Side-chain changes in a minibinder against ribosomal protein S18-alanine N-acetyltransferase

The target, ribosomal protein S18-alanine N-acetyltransferase, is modelled with this sequence: MAIQNPLPNLTFEPMRLCDLQEIIKIENECFEDPWSETYYALSLKRPRSSEHFYAARHENSIVGYIVFSILHEEAHILNLAVPVAYRRQGIAKYLLTSALKMIQAHDGREVFLEVAVSNLPAQYLYRQFGFRICGTRKNYYGRSKDAYVFRKGEEIHVV

The starting binder has 65 residues: MPSVAAQLLEELRLFFGDSEEAQRTAEEKLRRKVERFSEEELEEYLENYARGEREYREGGRPPAQ

Predicted complex (target, then binder):
């Protein structure tokens, strides 16, 4: 079945401390091992210049978010979440597209992420954006729960 | 206590995995960073590569996805 039409009028904006409760609700819905409220609160109160906490909004609601870091020419996608009610509406693609544009604008040339070996839909999405597996981290998500390391680089060779 | 550079190399090796090519990649990435960046900047890279495991052990969670 084809993906439904994208949600119109999405915005891509920094997370704010006032968003915290909405973010934590989504985090707990999406992940077995969610990031802590304390981590988000500290990060939003005292942001590191390398770290970017961004949300997609539709009308008055956060419909997804992405966390990524940019350190000179290297970037990492650290978290990507879309609440169940908003899935399959192109929001994850929108978030990733927007983050990659920012990474490119900040001279990021290599982008890394980890994804569960079992998370085939996310792996498919990342491959569509040009990510390719470059490693495996054993037990990254717990005992016998491995992660692939995916890499997207600057085009090394144009034939 | 290992130097920041030695700690970063260990994290890069864990990040890329055990193959000969992955180990070579980790070593080259370390070499390029040591040539270019201050110890403070190397510590920031170390934190970024080690973040998931540190967060998990100290009550945080590794990055999901």
């Amino acid at each position: 079945m084809a993906i439904q039409n994208p949600l119109p009028n999405l915005t891509f904006e920094p997370m704010r401390l006032c968003d915290l409760q909405e973010i934590i609700k989504i985090e707990n819905e999406c992940f077995e091992d969610p990031w802590s409220e304390t981590y988000y609160a500290l990060s939003l109160k005292r942001p590191r210049s390398s770290e970017h906490f961004y949300a997609a909004r539709h009308e008055n609601s956060i419909v997804g978010y992405i966390v990524f870091s940019i350190l000179h020419e290297e970037a990492h996608i650290l978290n990507l979440a879309v609440p169940v009610a908003y899935r399959r509406q192109g929001i994850a693609k929108y978030l990733l597209t927007s983050a990659l544009k920012m990474i490119q604008a900040h001279d990021g040339r290599e982008v890394f992420l980890e994804v569960a070996v079992s998370n085939l839909p996310a792996q498919y999405l990342y491959r569509q954006f040009g990510f390719r597996i470059c490693g495996t981290r054993k037990n990254y998500y717990g005992r016998s729960k491995d992660a692939y390391v995916f890499r997207k680089g600057e085009e090394i060779h144009v034939v | 206590m290992p130097s920041v550079a030695a700690q970063l190399l260990e994290e890069l090796r864990l990040f890329f995995g055990d193959s000969e090519e992955a180990q070579r990649t980790a070593e080259e990435k370390l070499r390029r960073k040591v040539e270019r960046f201050s110890e403070e900047e190397l510590e920031e890279y170390l934190e970024n590569y080690a973040r998931g495991e540190r967060e998990y052990r100290e009550g945080g969670r590794p990055p999901a996805q």

The site spans several target strands and nearby loops. Phe15 and Phe16 of the binder's first helix lie around target Phe112, while basic residues on the second helix pair with target Glu73, Glu74 and Glu110. The third helix runs past target Leu71 and His76, and the tail reaches target Phe31 and Tyr140.

All structures and binding outcomes here are computed predictions, not measurements. Each candidate makes one change to the template, the best design so far, and that change is carried forward only if it improves predicted binding.

With methionine in place of Phe37, the binder is predicted to be looser than the template. The original loop phenylalanine rests against target His72, whereas the candidate cannot be placed on the target with confidence. A flat ring may suit the histidine better than a flexible chain does.

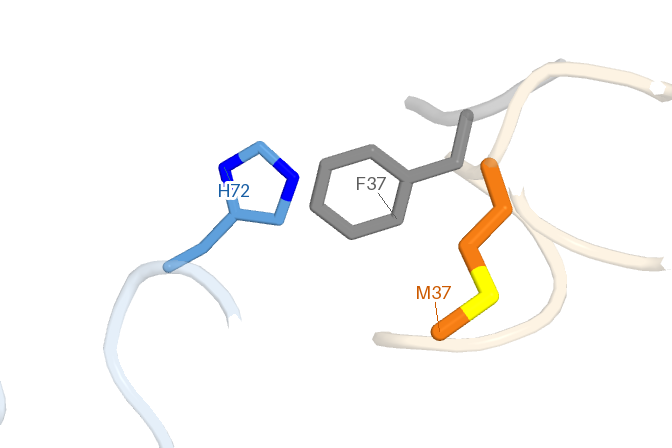
Methionine (orange) in place of binder Phe37 (gray), laid onto the template's pose beside target His72 (blue). Each close-up shows one of several predicted models, with close polar atoms joined by dashes; the text goes by what most predictions agree on, which may be fewer bonds.

Leucine in place of Gln65 receives a neutral verdict on predicted binding. The terminal glutamine lies against target Phe31, while leucine, in a shifted pose, finds the nonpolar target residues Leu80 and Ala122. Elsewhere, binder Glu41 gains contact with target His72 and binder Glu47 loses its salt bridge to target Arg48, so gains and losses may cancel.

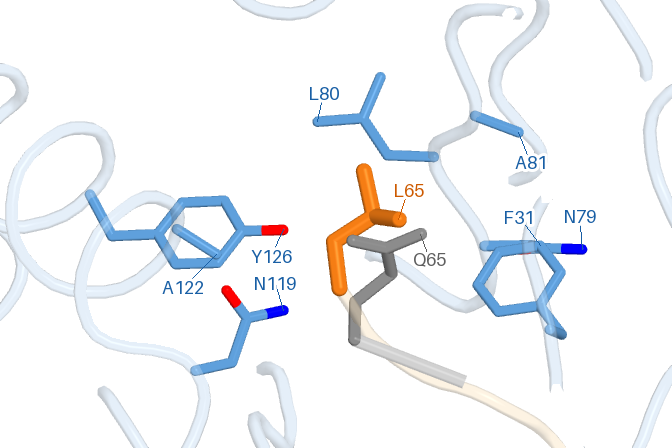
Leucine in place of binder Gln65, with target Phe31, Leu80 and Ala122.

The binder with aspartate in place of Glu47 is expected to bind about as avidly as the template. Both acids form a salt bridge from the third helix to target Arg48, which suggests that this pairing tolerates a side chain one carbon shorter.

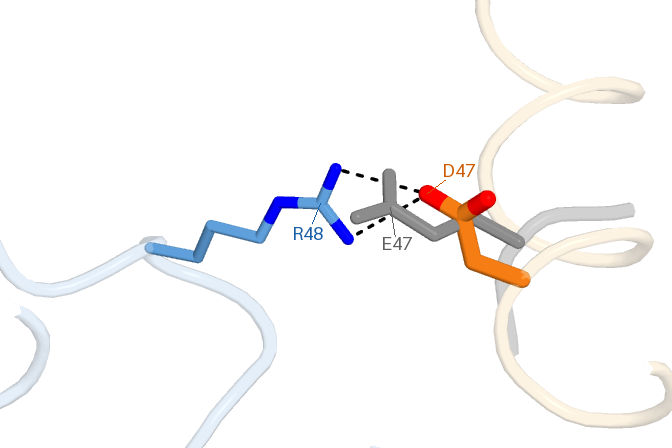
Aspartate in place of binder Glu47, with target Arg48.

Aspartate in place of Phe15 gives a looser predicted complex. From the first helix, the phenylalanine contacts target His76, Phe112, Glu114, Arg137 and Val149, but no reliable pose emerges with aspartate. A short acid probably leaves this space unfilled and brings negative charge close to target Glu114.

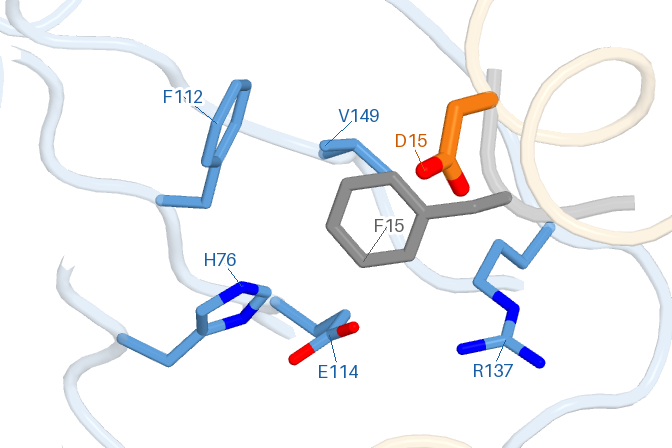
Aspartate in place of binder Phe15, laid onto the template's pose among target His76, Phe112, Glu114, Arg137 and Val149.

For glycine in place of Ala22, the computed verdict is a large gain, and this candidate becomes the template. The alanine, in the second helix, has no consistent target contact, and glycine only grazes target Cys134 and Gly135. The pose shifts, however: binder Phe16 gains a backbone-to-backbone hydrogen bond with target Thr136 and packing against target Val149. Some contacts go, including that of binder Phe15 with target Arg137. Removing the methyl group plausibly lets the binder settle closer to this strand, outweighing glycine's usual cost in a helix.

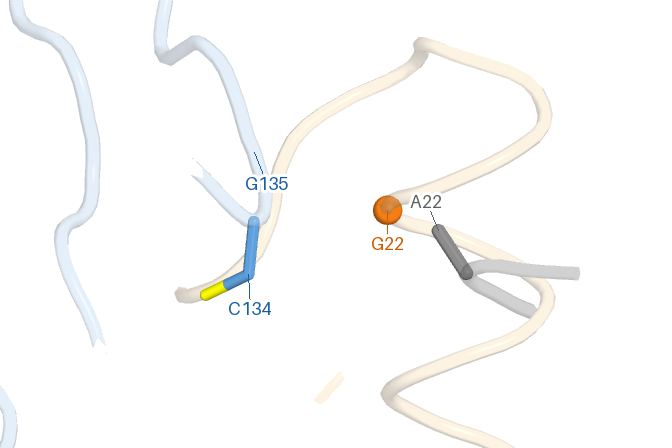
Glycine in place of binder Ala22, with target Cys134 and Gly135.

The binder with serine in place of Arg61 is expected to bind far less avidly than the template. This tail arginine lies against target Trp35, Tyr39 and Leu78, where its long chain and flat charged group suit aromatic and nonpolar neighbours. Serine is probably too short to cover them, and the candidate's position on the target is uncertain.

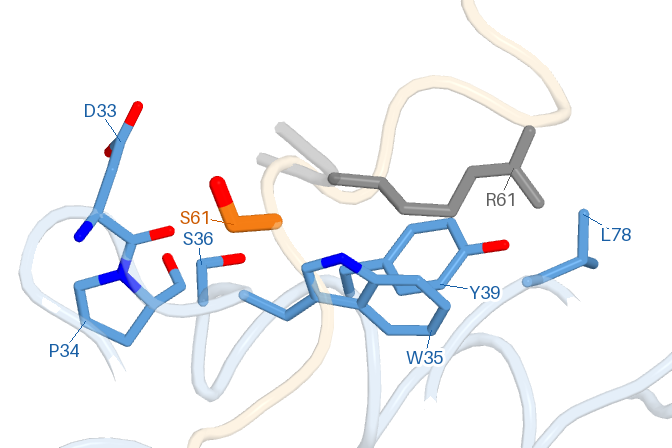
Serine in place of binder Arg61, laid onto the template's pose near target Trp35, Tyr39 and Leu78.

With arginine in place of Lys33, modelled binding is looser than the template's. Lysine forms a salt bridge with target Glu74, and arginine reaches both that residue and target Glu110. Meanwhile, packing is lost between binder Lys29 and target Glu110, and between binder Phe37 and target His72. The bulkier group may cost its neighbours more than the added bridge returns.

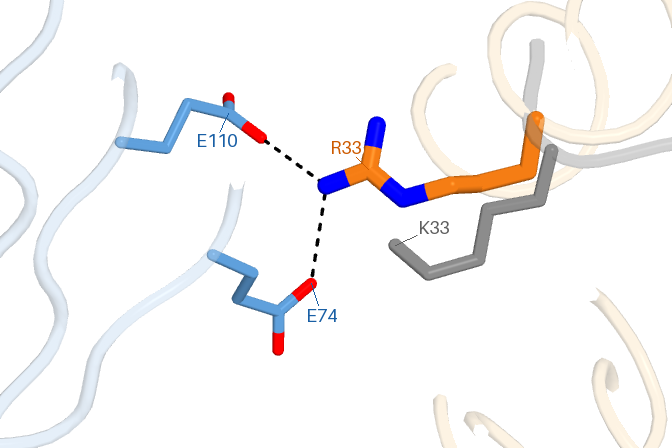
Arginine in place of binder Lys33, with target Glu74 and Glu110.

Glutamate in place of Pro63 registers as a predicted loss. Proline sits against target Tyr140 and Tyr141, while glutamate, in a different pose, only brushes target Cys30, Phe31 and Arg87. The proline ring likely both stiffens the tail and offers the tyrosines a nonpolar face, which a flexible acid would do poorly.

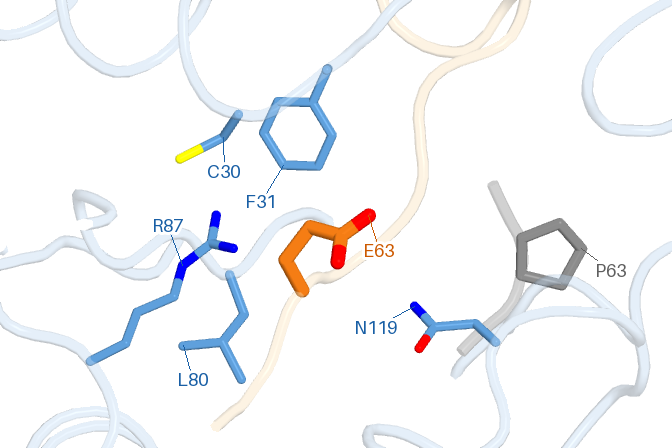
Glutamate in place of binder Pro63, with the template laid onto the new pose near target Cys30, Phe31 and Arg87.

The binder with isoleucine in place of Gly60 is expected to bind far more avidly, and it becomes the template. Glycine's backbone hydrogen bond with target Ser36 gives way to isoleucine packing against target Tyr39. Binder Thr25 also gains packing with target Cys134, and binder Glu55 no longer sits near the like-charged target Glu51, although binder Pro62 leaves target Pro34. Covering the tyrosine and easing repulsion may both contribute.

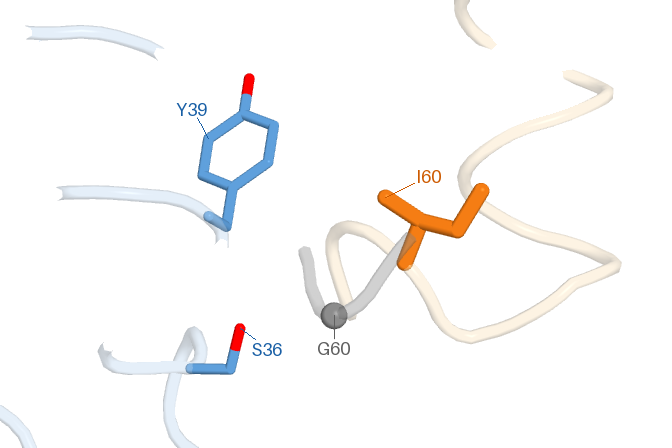
Isoleucine in place of binder Gly60, with target Ser36 and Tyr39.

Valine in place of Lys29 gives a tighter predicted complex and is carried forward. Lysine lies against target Phe112 and forms a salt bridge with target Glu110, whereas valine makes only faint contact with target Glu74 and Phe112. These local contacts do not explain the gain. A new hydrogen bond from binder Tyr45 to the backbone of target Glu73 suggests that the smaller residue allows a better fit nearby.

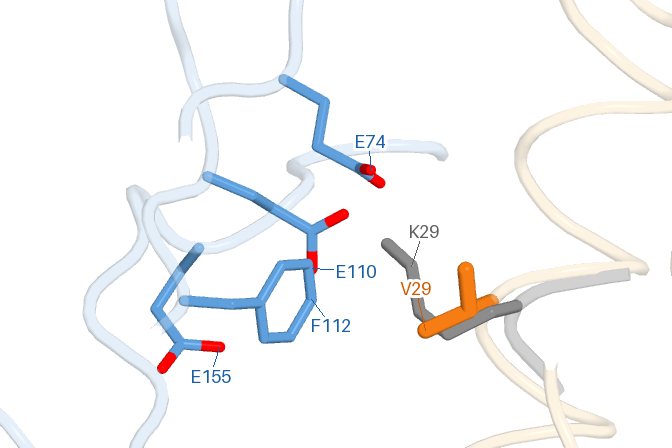
Valine in place of binder Lys29, with target Glu74, Glu110 and Phe112.

For isoleucine in place of Glu41, the computed verdict is neutral. Either side chain leans on target His72 from the third helix, so this contact appears not to depend on a negative charge.

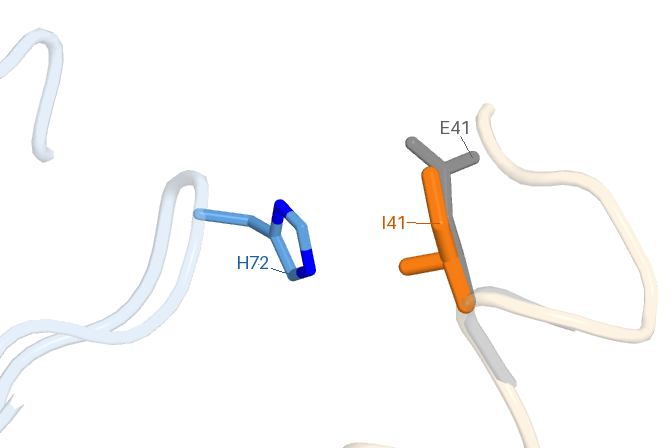
Isoleucine in place of binder Glu41, with target His72.

The binder with arginine in place of Gln65 is expected to bind about as avidly as the template. Glutamine now makes backbone hydrogen bonds with target Ala116 and Asn119 and lies against target Tyr141. Arginine keeps the first of these bonds and rests on target Phe31 instead. As with leucine, the terminal residue seems able to exchange partners at little cost.

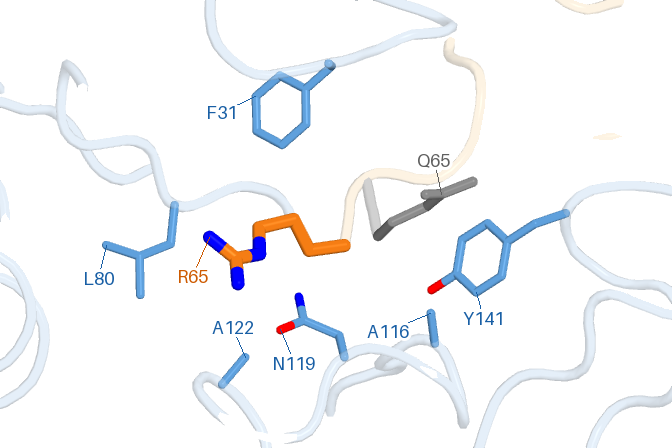
Arginine in place of binder Gln65, with target Phe31, Ala116, Asn119 and Tyr141.

With glycine in place of Lys33, the binder is predicted to be looser. The salt bridge to target Glu74 disappears with nothing to replace it, and glycine may also weaken the helix. Since arginine fares worse than lysine too, this position seems to depend on shape as well as charge.

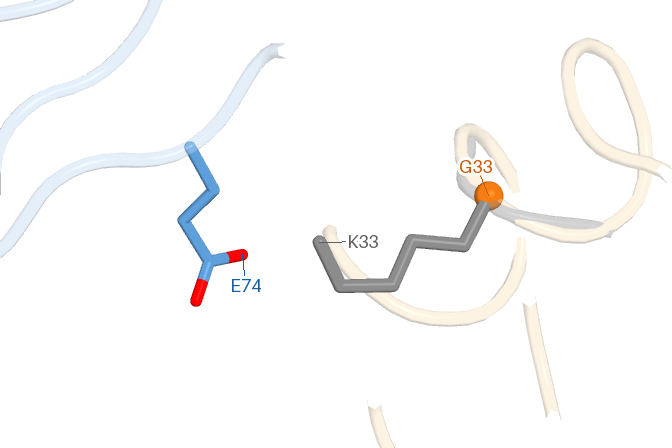
Glycine in place of binder Lys33, with target Glu74.

Isoleucine in place of Leu14 comes out neutral in the prediction. Both residues hydrogen-bond to target Arg137 through their backbone, which probably explains why different side-chain branching matters little.

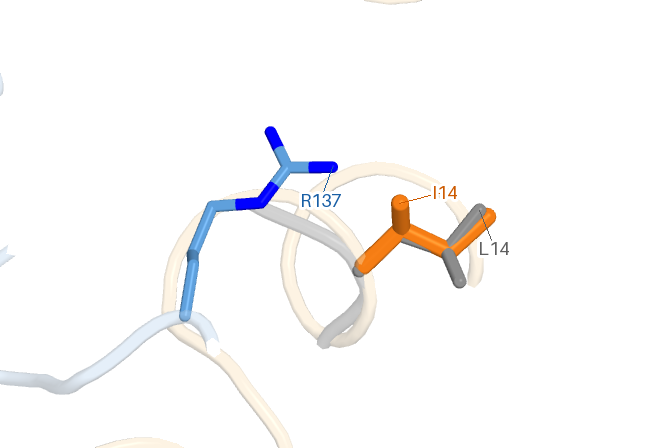
Isoleucine in place of binder Leu14, with target Arg137.

The binder with glutamate in place of Arg32 is expected to hold the target about as well as the template does. Arginine pairs with target Glu110 but lies near the like charge of target Arg151. Glutamate reverses both relationships, and binder Glu28 also gains a salt bridge to that arginine. Either charge meets attraction and repulsion here, which may account for the even result.

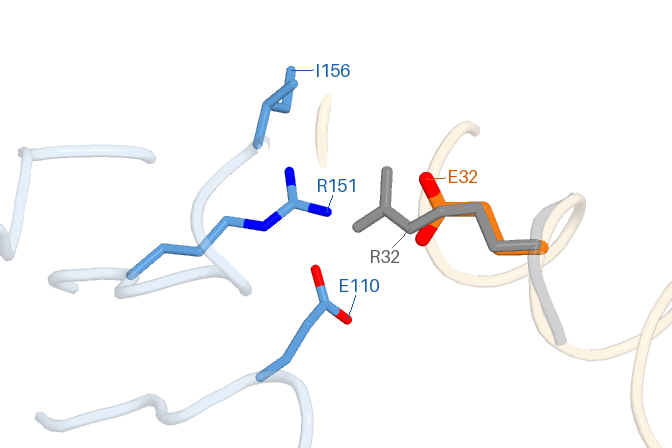
Glutamate in place of binder Arg32, with target Glu110 and Arg151.

Methionine in place of Gly22 gives a far looser predicted complex. It packs against target Cys134 and Gly135, which glycine only skims, and some packing appears elsewhere. However, target Cys134 loses its contact with binder Glu21 and its backbone hydrogen bond with binder Thr25, while binder Phe15 parts from target Glu114. Since glycine also outperforms alanine, a side chain here likely props the helix away from the strand.

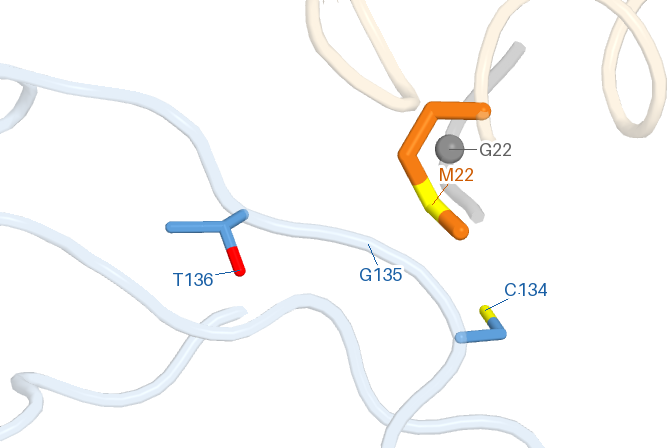
Methionine in place of binder Gly22, with target Cys134, Gly135 and Thr136.

For tyrosine in place of Gly17, the computed verdict is a large loss. The loop glycine lightly touches target Thr136 and Arg137. Tyrosine lies against that arginine, and binder Asp18 gains contacts with target Lys138, but the backbone hydrogen bonds from binder Leu14 to target Arg137 and from binder Phe16 to target Thr136 are lost. Glycine probably permits the close turn that these bonds require.

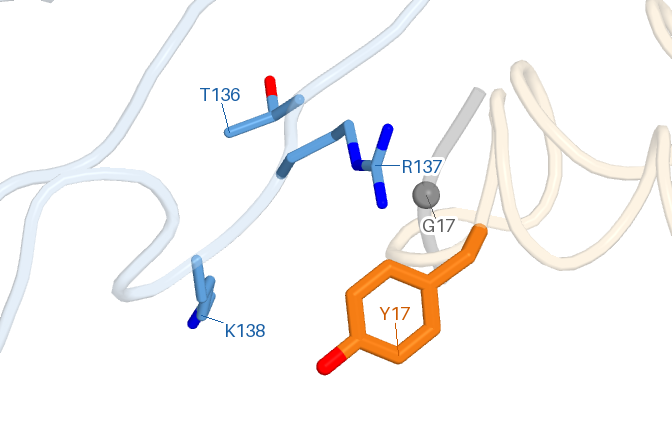
Tyrosine in place of binder Gly17, with target Thr136, Arg137 and Lys138.

The binder with methionine in place of Arg51 is expected to bind about as avidly as the template. Arginine forms a salt bridge with target Glu51 but presses against the like-charged target Arg48. Methionine gives up the bridge and scarcely reaches the target arginine, which now pairs with binder Glu55. The lost attraction appears to be offset by reduced repulsion and the new pairing.

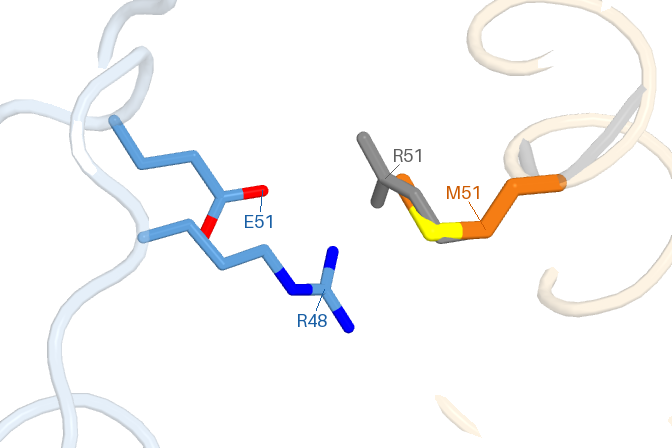
Methionine in place of binder Arg51, with target Arg48 and Glu51.

The best design overall carries glycine in place of Ala22, valine in place of Lys29 and isoleucine in place of Gly60. Its interface is modelled with confidence, and its predicted binding ranks far above that of the start.

Its sequence is: MPSVAAQLLEELRLFFGDSEEGQRTAEEVLRRKVERFSEEELEEYLENYARGEREYREGIRPPAQ

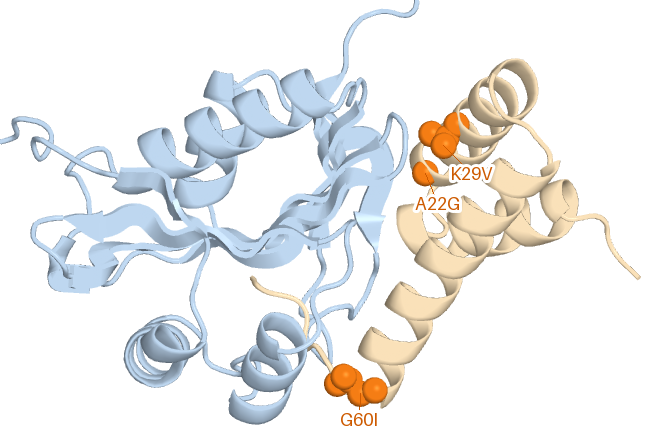
The whole final complex, with the target pale blue, the binder pale orange and the side chains that differ from the start as orange spheres.

The predictions favor a binder that approaches target Cys134 to Arg137 closely enough for backbone hydrogen bonds. Glycine suits binder positions 17 and 22, where bulky residues add contacts of their own but displace those of their neighbours. Phenylalanine is preferred to an acid at binder position 15, against target Phe112 and Val149, and to methionine at position 37, against target His72. Near target Glu74, the preferred binder residues are a compact valine at 29 and lysine at 33, where both arginine and glycine do worse.

In the binder's tail, the predictions favor side chains that cover the target's aromatic rings: isoleucine at 60 on target Tyr39, arginine at 61 across target Trp35 and Tyr39, and proline at 63 on target Tyr140 and Tyr141. Very small residues at 60 or 61 and an acid at 63 are best avoided. Binder positions 14, 32, 41, 47, 51 and 65 tolerate the changes tried, with little effect on predicted binding.